# Mutating a nanobody against 4a-hydroxytetrahydrobiopterin dehydratase

The target is 4a-hydroxytetrahydrobiopterin dehydratase from Flavobacteriales.

Target sequence: MNTHGLNKSLKNLKYNWKIIDNKIQIKVEFKDFVTAFEFMQEISKECIRINHHPNWTNSYNKLKISLFTHDLQKITDLDFKLAKIIDHKLSEYKI

Starting nanobody, numbered sequentially along the chain: QVQLVESGGGSVQAGGSLRLSCAASGYLSNLAQVAWFRQAPGKGDERVAVIYNNVDEINYADSVKGRFTISQDNAKNTVYLQMNSLKPEDTALYYCASRSYESEFLTLNNWGQGTQVTVSS

The two are predicted to dock like this:
Amino acid sequence: MNTHGLNKSLKNLKYNWKIIDNKIQIKVEFKDFVTAFEFMQEISKECIRINHHPNWTNSYNKLKISLFTHDLQKITDLDFKLAKIIDHKLSEYKI
Amino acid sequence: QVQLVESGGGSVQAGGSLRLSCAASGYLSNLAQVAWFRQAPGKGDERVAVIYNNVDEINYADSVKGRFTISQDNAKNTVYLQMNSLKPEDTALYYCASRSYESEFLTLNNWGQGTQVTVSS
Repeated sequence: MNTHGLNKSLKNLKYNWKIIDNKIQIKVEFKDFVTAFEFMQEISKECIRINHHPNWTNSYNKLKISLFTHDLQKITDLDFKLAKIIDHKLSEYKI
Repeated sequence: QVQLVESGGGSVQAGGSLRLSCAASGYLSNLAQVAWFRQAPGKGDERVAVIYNNVDEINYADSVKGRFTISQDNAKNTVYLQMNSLKPEDTALYYCASRSYESEFLTLNNWGQGTQVTVSS
């Protein structure tokens, strides 16, 4: 996917995902740890279903999510598919 | 830093209407998300309406869908909540919140103080 395709796909996402180190990334701040962990649990179910997983870091109420397709060493449509699932789930939270 | 100031609250009989305003101290065009929340006595906060400006999307809580309408006027830097067919259970402190495009973390980081709405039977 070239730079124009990546920018178009980013604009179709609900939240402000960024390209950082050739990955698409979002940083989220939840109300508390319980909320952040519940969100991660819900996303994990979707990750299993589509067989695609994020690289993510959680510190208390903060969660950094980075999406990348390691087998292909680039951002792919599967990364954007998971990003849309994440956006949809995030919209159900009071953030 | 954007400040948000709500107005238009008051008392109304069931079935009535009110229009709330949320005036922003800066440009609405800098805000990626603006939402209306309410807090009823003894209850947690409920997000009743939200505008996502980056994707031109509006969502409502099921409890208010079809009765409340969120809108914004960029020229006046004001977000509105039109509340129709009001019920006693709509009684709450209503406040707006926003997120700018420039925020490092996805969170609502600007909150208004709120305006009281009371709906009597």

Every structure and binding outcome here comes from computation, with no experiment behind it.

## 1. What does V55I+F105Y do?

Prediction: Binding stays about the same, so neither mutation is kept. In the binder's CDR2, isoleucine rests against target K14 as valine does. In CDR3, tyrosine covers the same target patch as phenylalanine: K27, V28, E29 and K62. Both swaps are conservative, though binder L106 loses touch with target L90.

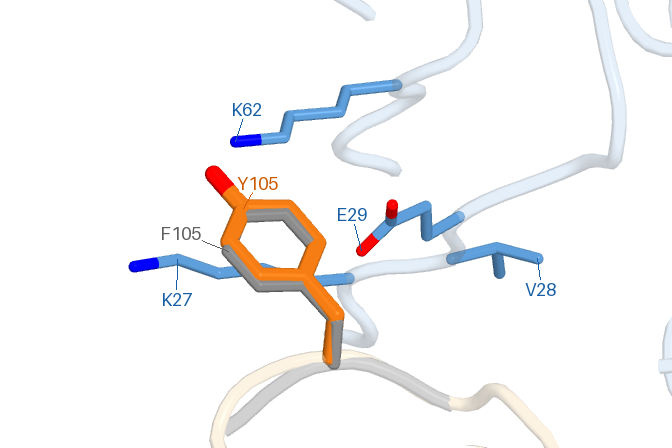
F105Y beside target K27, V28, E29 and K62, with the old side chain gray, the new one orange and target residues blue. Dashes in these pictures mark polar contacts in a single prediction; the description keeps to bonds found in a majority of the models.

## 2. How does E104Y fare?

Prediction: This CDR3 mutation greatly weakens binding and is dropped. Binder E104 forms a salt bridge with target K27, while the tyrosine variant cannot be placed reliably on the target. The lost charge, the added bulk or both may be responsible.

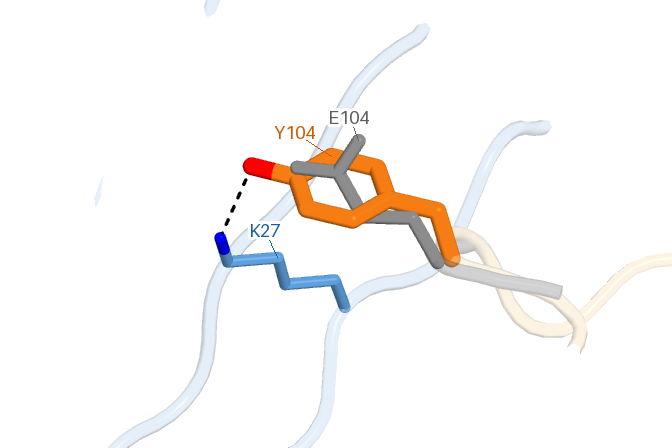
E104Y with target K27.

## 3. What happens with Y52T+N54M?

Prediction: The pair binds worse and is set aside. In CDR2, T52 still touches target K14 but gives up tyrosine's packing and hydrogen bond with target Y15. M54 lies against target Y15 and N16, without asparagine's hydrogen bonds to the backbone of L13 and K14. Either change could account for the decline.

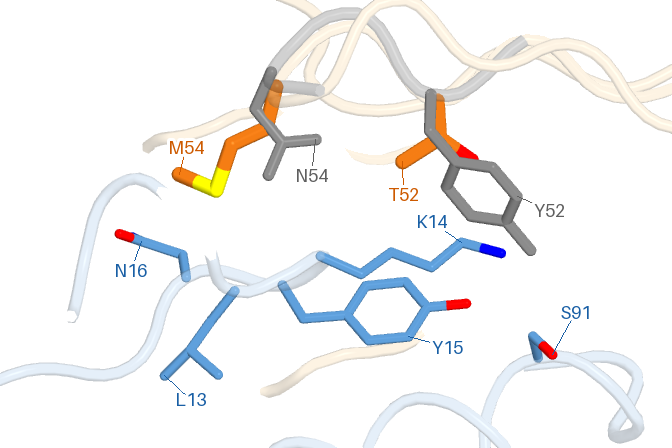
Y52T+N54M with target L13, K14, Y15, N16 and S91.

## 4. What is the effect of R99T?

Prediction: R99T strengthens binding and enters the working design. The CDR3 arginine leans on target Y15, whereas threonine makes no lasting contact. Binder V55 now reaches target N12 and L13, and binder N54 trades its hydrogen bond to the K14 backbone for one to L10. Framework residues F37 and D45 let go of target K94. Removing a long, positive side chain may help the binder settle against this lysine-rich surface.

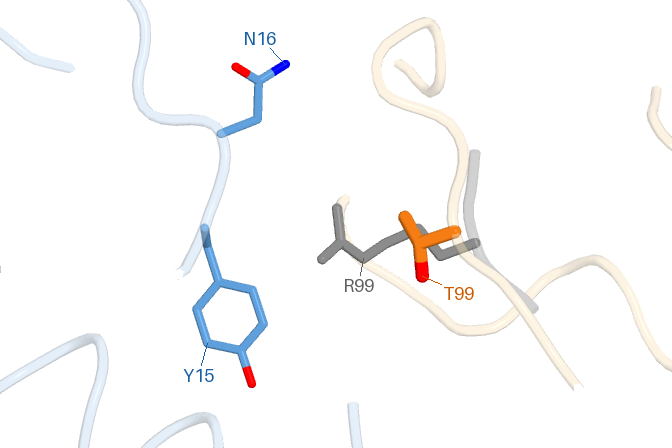
R99T with target Y15 and N16.

## 5. Does I58T matter?

Prediction: The variant binds better, and the working design becomes R99T+I58T. Neither side chain at this CDR2 position holds a steady contact with the target. Elsewhere, the backbone hydrogen bond to target N16 passes from binder Y101 to S103, binder E104 packs against target K27, and binder N54 loses its bond to target L10. These shifts do not clearly explain the gain.

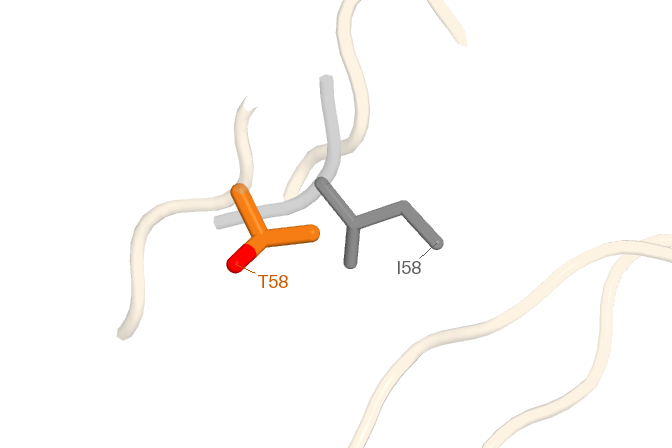
I58T, with no target residue near enough to be drawn.

## 6. What about Y52G?

Prediction: Y52G severely destabilizes the complex and is discarded. The binder's tyrosine lies against target K14 and Y15 and hydrogen-bonds to the latter. With glycine, no dependable bound arrangement emerges. Together with round 3, this suggests that the ring is an important support for CDR2, although glycine may also loosen the loop.

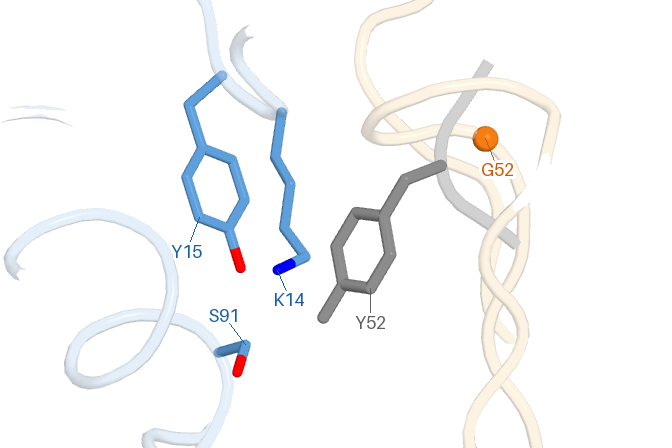
Y52G laid onto the earlier design's pose, with target K14, Y15 and S91.

## 7. How does F105Y+T107K compare?

Prediction: The pair stabilizes the complex, and both mutations join the working design. Binder Y105 keeps phenylalanine's contacts with target K27, V28, E29 and K62. Further along CDR3, T107 only grazes target E29 and I95, while K107 packs against E29 and forms a salt bridge with it. That charge pairing is a plausible source of the gain, but neither mutation is tested alone.

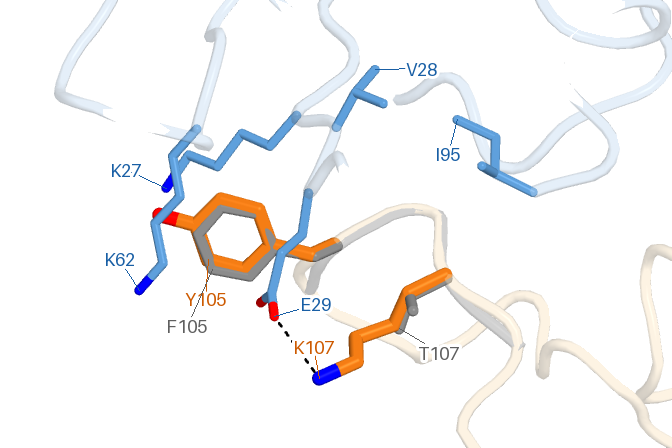
F105Y+T107K with target K27, V28, E29, K62 and I95.

## 8. What does Y101K change?

Prediction: Y101K weakens binding, so the tyrosine stays. This CDR3 ring sits against target Y15 and N16. Lysine still touches N16 and gains a backbone hydrogen bond to it, but leaves Y15. Binder Y52 also loses its hydrogen bond to Y15, and binder S103 its bond to N16. A flexible, charged chain seems a poor substitute for aromatic packing here.

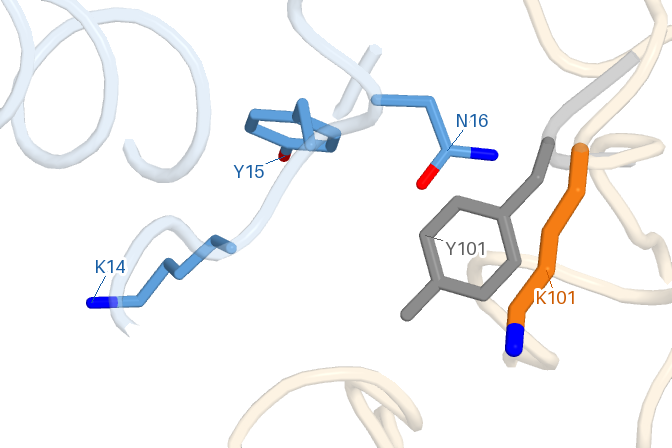
Y101K with target K14, Y15 and N16.

## 9. Where does A32E lead?

Prediction: Binding is essentially unchanged, and the mutation is not adopted. In CDR1, alanine just brushes target K14, while glutamate reaches target Y15 and hydrogen-bonds to the N16 backbone. Meanwhile, binder Y52 and S103 lose their hydrogen bonds to those same residues, so the gains and losses may cancel.

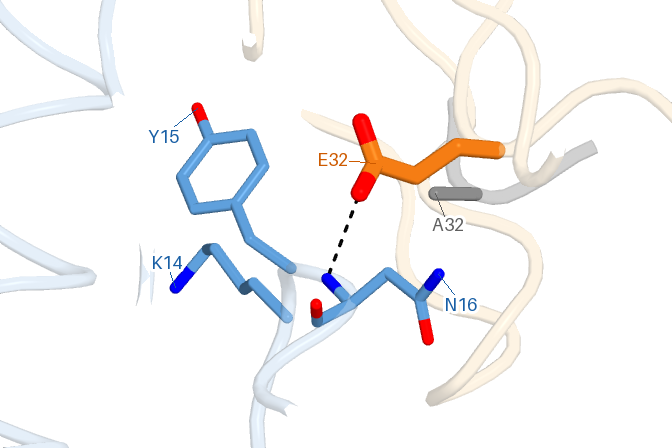
A32E with target K14, Y15 and N16.

## 10. And A32W?

Prediction: This variant binds worse, leaving A32 in place. Tryptophan extends well beyond alanine to meet target Y15 and N16. However, binder S103 loses its backbone hydrogen bond to target K18, and binder L106 slips away from target I26. Since glutamate is tolerated, the trouble may be a large, rigid ring crowding CDR3.

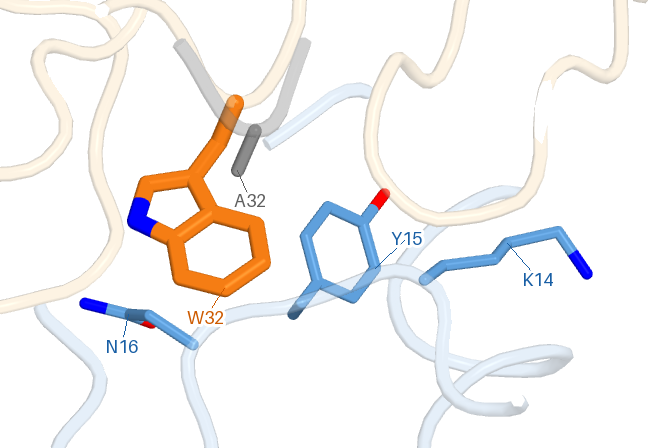
A32W with target K14, Y15 and N16.

## 11. What comes of Y105R?

Prediction: Binding weakens sharply, and the working design keeps Y105. Arginine retains the tyrosine's contacts with target K27 and K62 but abandons V28 and E29. It also brings a positive charge close to K62. Repulsion and poorer coverage probably both contribute, as the patch accepts either of the neutral aromatic rings tried.

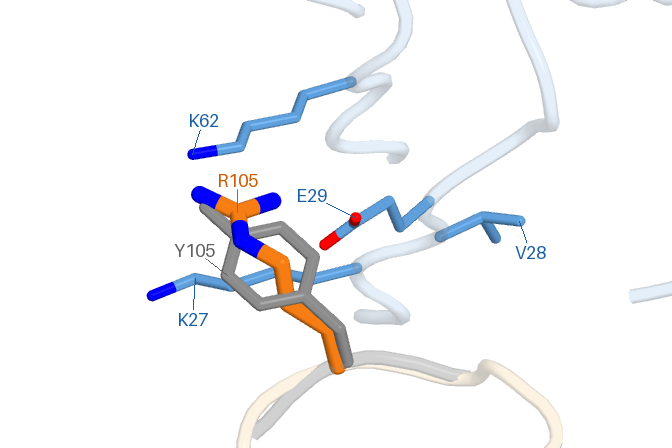
Y105R with target K27, V28, E29 and K62.

## 12. How does N54S+S100N perform?

Prediction: The combination destabilizes the complex and is not carried forward. Binder S54 keeps asparagine's hydrogen bond to the target L13 backbone and adds one to K14, but no longer touches K11. In CDR3, position 100 only skims target N16 with either side chain. Binder L106 also loses target I26. The reduced packing may outweigh the added hydrogen bonding, though the two mutations cannot be judged separately.

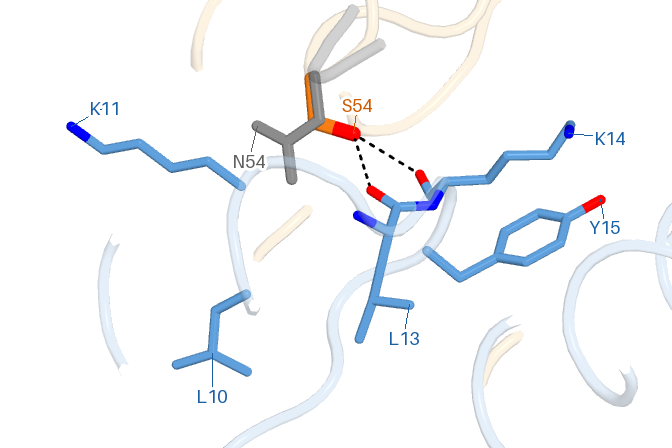
N54S with target L10, K11, L13, K14 and Y15.

## 13. What does L108N do?

Prediction: The variant binds far worse and is dropped. Leucine in CDR3 makes a hydrophobic contact with I95, the last residue of the target sequence. With asparagine, the model finds no trustworthy complex. The side chains are similar in size, which points to polarity as the likely problem.

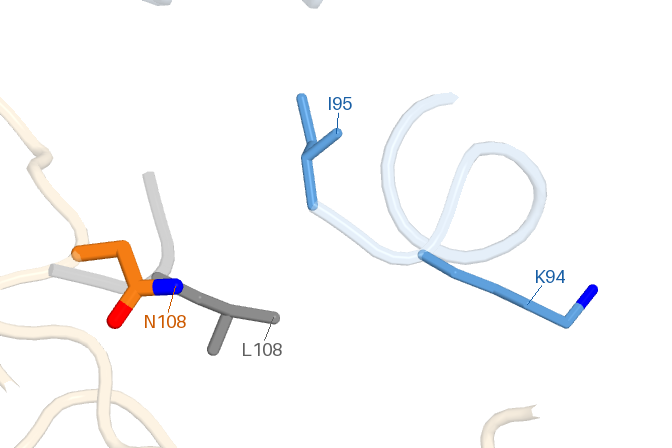
L108N laid onto the earlier design's pose, with target K94 and I95.

## 14. What happens with Y101R?

Prediction: Y101R weakens binding and is left out. Arginine's backbone hydrogen-bonds to target N16, but the tyrosine's packing against target Y15 and N16 disappears. So do binder S103's backbone bonds to target N16 and K18. As with lysine in round 8, the likely cost is exchanging a ring beside Y15 for a positive chain.

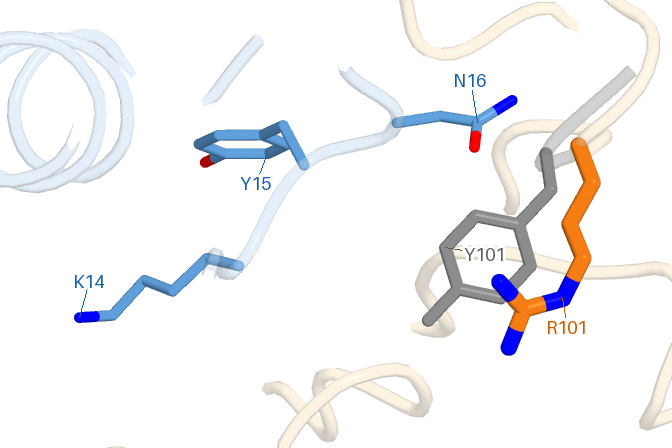
Y101R with target K14, Y15 and N16.

## 15. What is the effect of S103A?

Prediction: Binding holds about level, and the working design retains serine. This CDR3 residue hydrogen-bonds to target N16 and K18 through its backbone, which alanine does too. The serine hydroxyl appears dispensable.

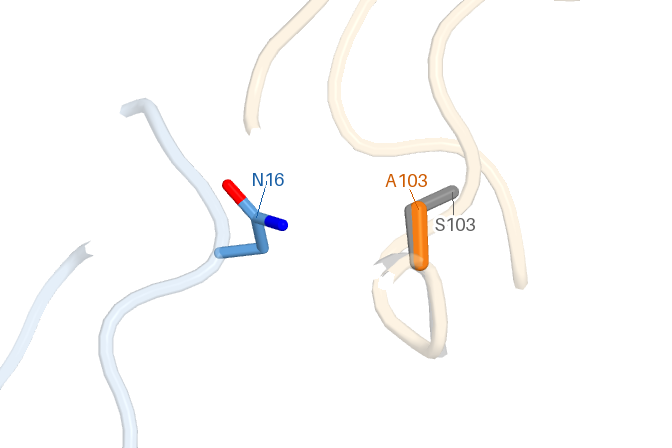
S103A with target N16.

## 16. How does L106R fare?

Prediction: L106R strongly destabilizes the complex and is discarded. This CDR3 leucine nestles among target Y15, I26, V28, L90 and I95, while its backbone pairs with that of K27 and E29. The arginine variant yields no credible binding position, probably because a long, charged side chain suits this hydrophobic pocket poorly.

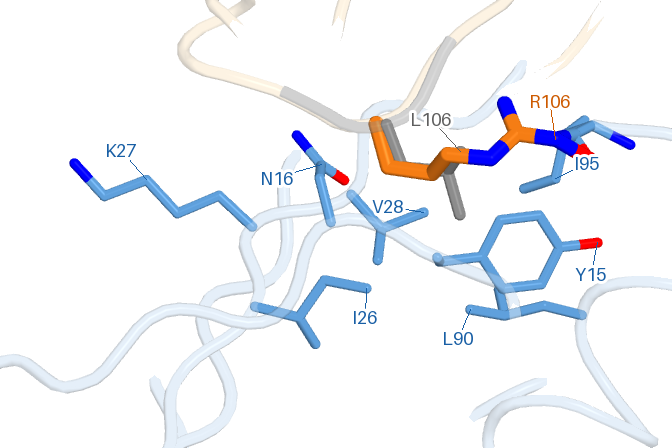
L106R laid onto the earlier design's pose, with target Y15, N16, I26, K27, V28, L90 and I95.

## What does this target want from a binder?

The best design overall is I58T+R99T+F105Y+T107K. It is predicted to bind far better than the start, and its interface is modelled with confidence.

Final sequence: QVQLVESGGGSVQAGGSLRLSCAASGYLSNLAQVAWFRQAPGKGDERVAVIYNNVDETNYADSVKGRFTISQDNAKNTVYLQMNSLKPEDTALYYCASTSYESEYLKLNNWGQGTQVTVSS

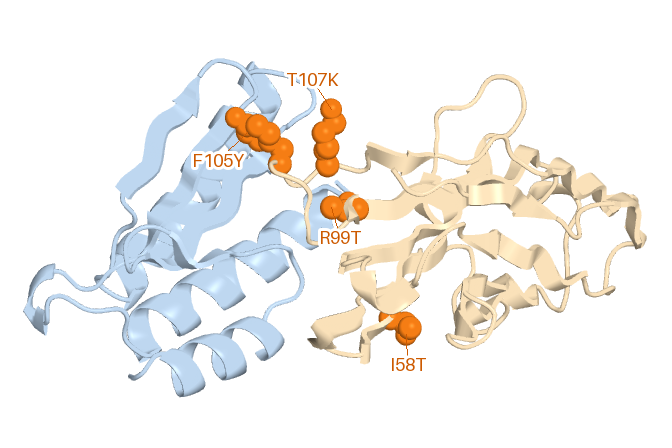
The final complex, with the target pale blue, the binder pale orange and side chains that differ from the start as orange spheres.

The predictions favor a CDR3 that runs along the target's strand from K27 to E29 and matches its chemistry. Binder L106 fills the hydrophobic pocket, L108 covers target I95, and an aromatic ring at 105 lies across the strand. Opposite charges pair up on either side: binder E104 with target K27, and binder K107 with target E29. Position 103 works through its backbone and accepts serine or alanine.

At the target's loop around K14 and Y15, the predictions favor tyrosines at binder 52 and 101, and no tested replacement improves on N54. Threonine is preferred at 58 and 99, apparently for indirect reasons. Binder E57's salt bridge to target K14, and the hydrogen bonds from binder Q33 and R47 to the target backbone, persist but are never tested by mutation.

The changes to avoid, by these predictions, are positive side chains at binder 101, 105 or 106, a polar residue at 108, a bulky ring at 32, and the loss of Y52's ring or E104's acid.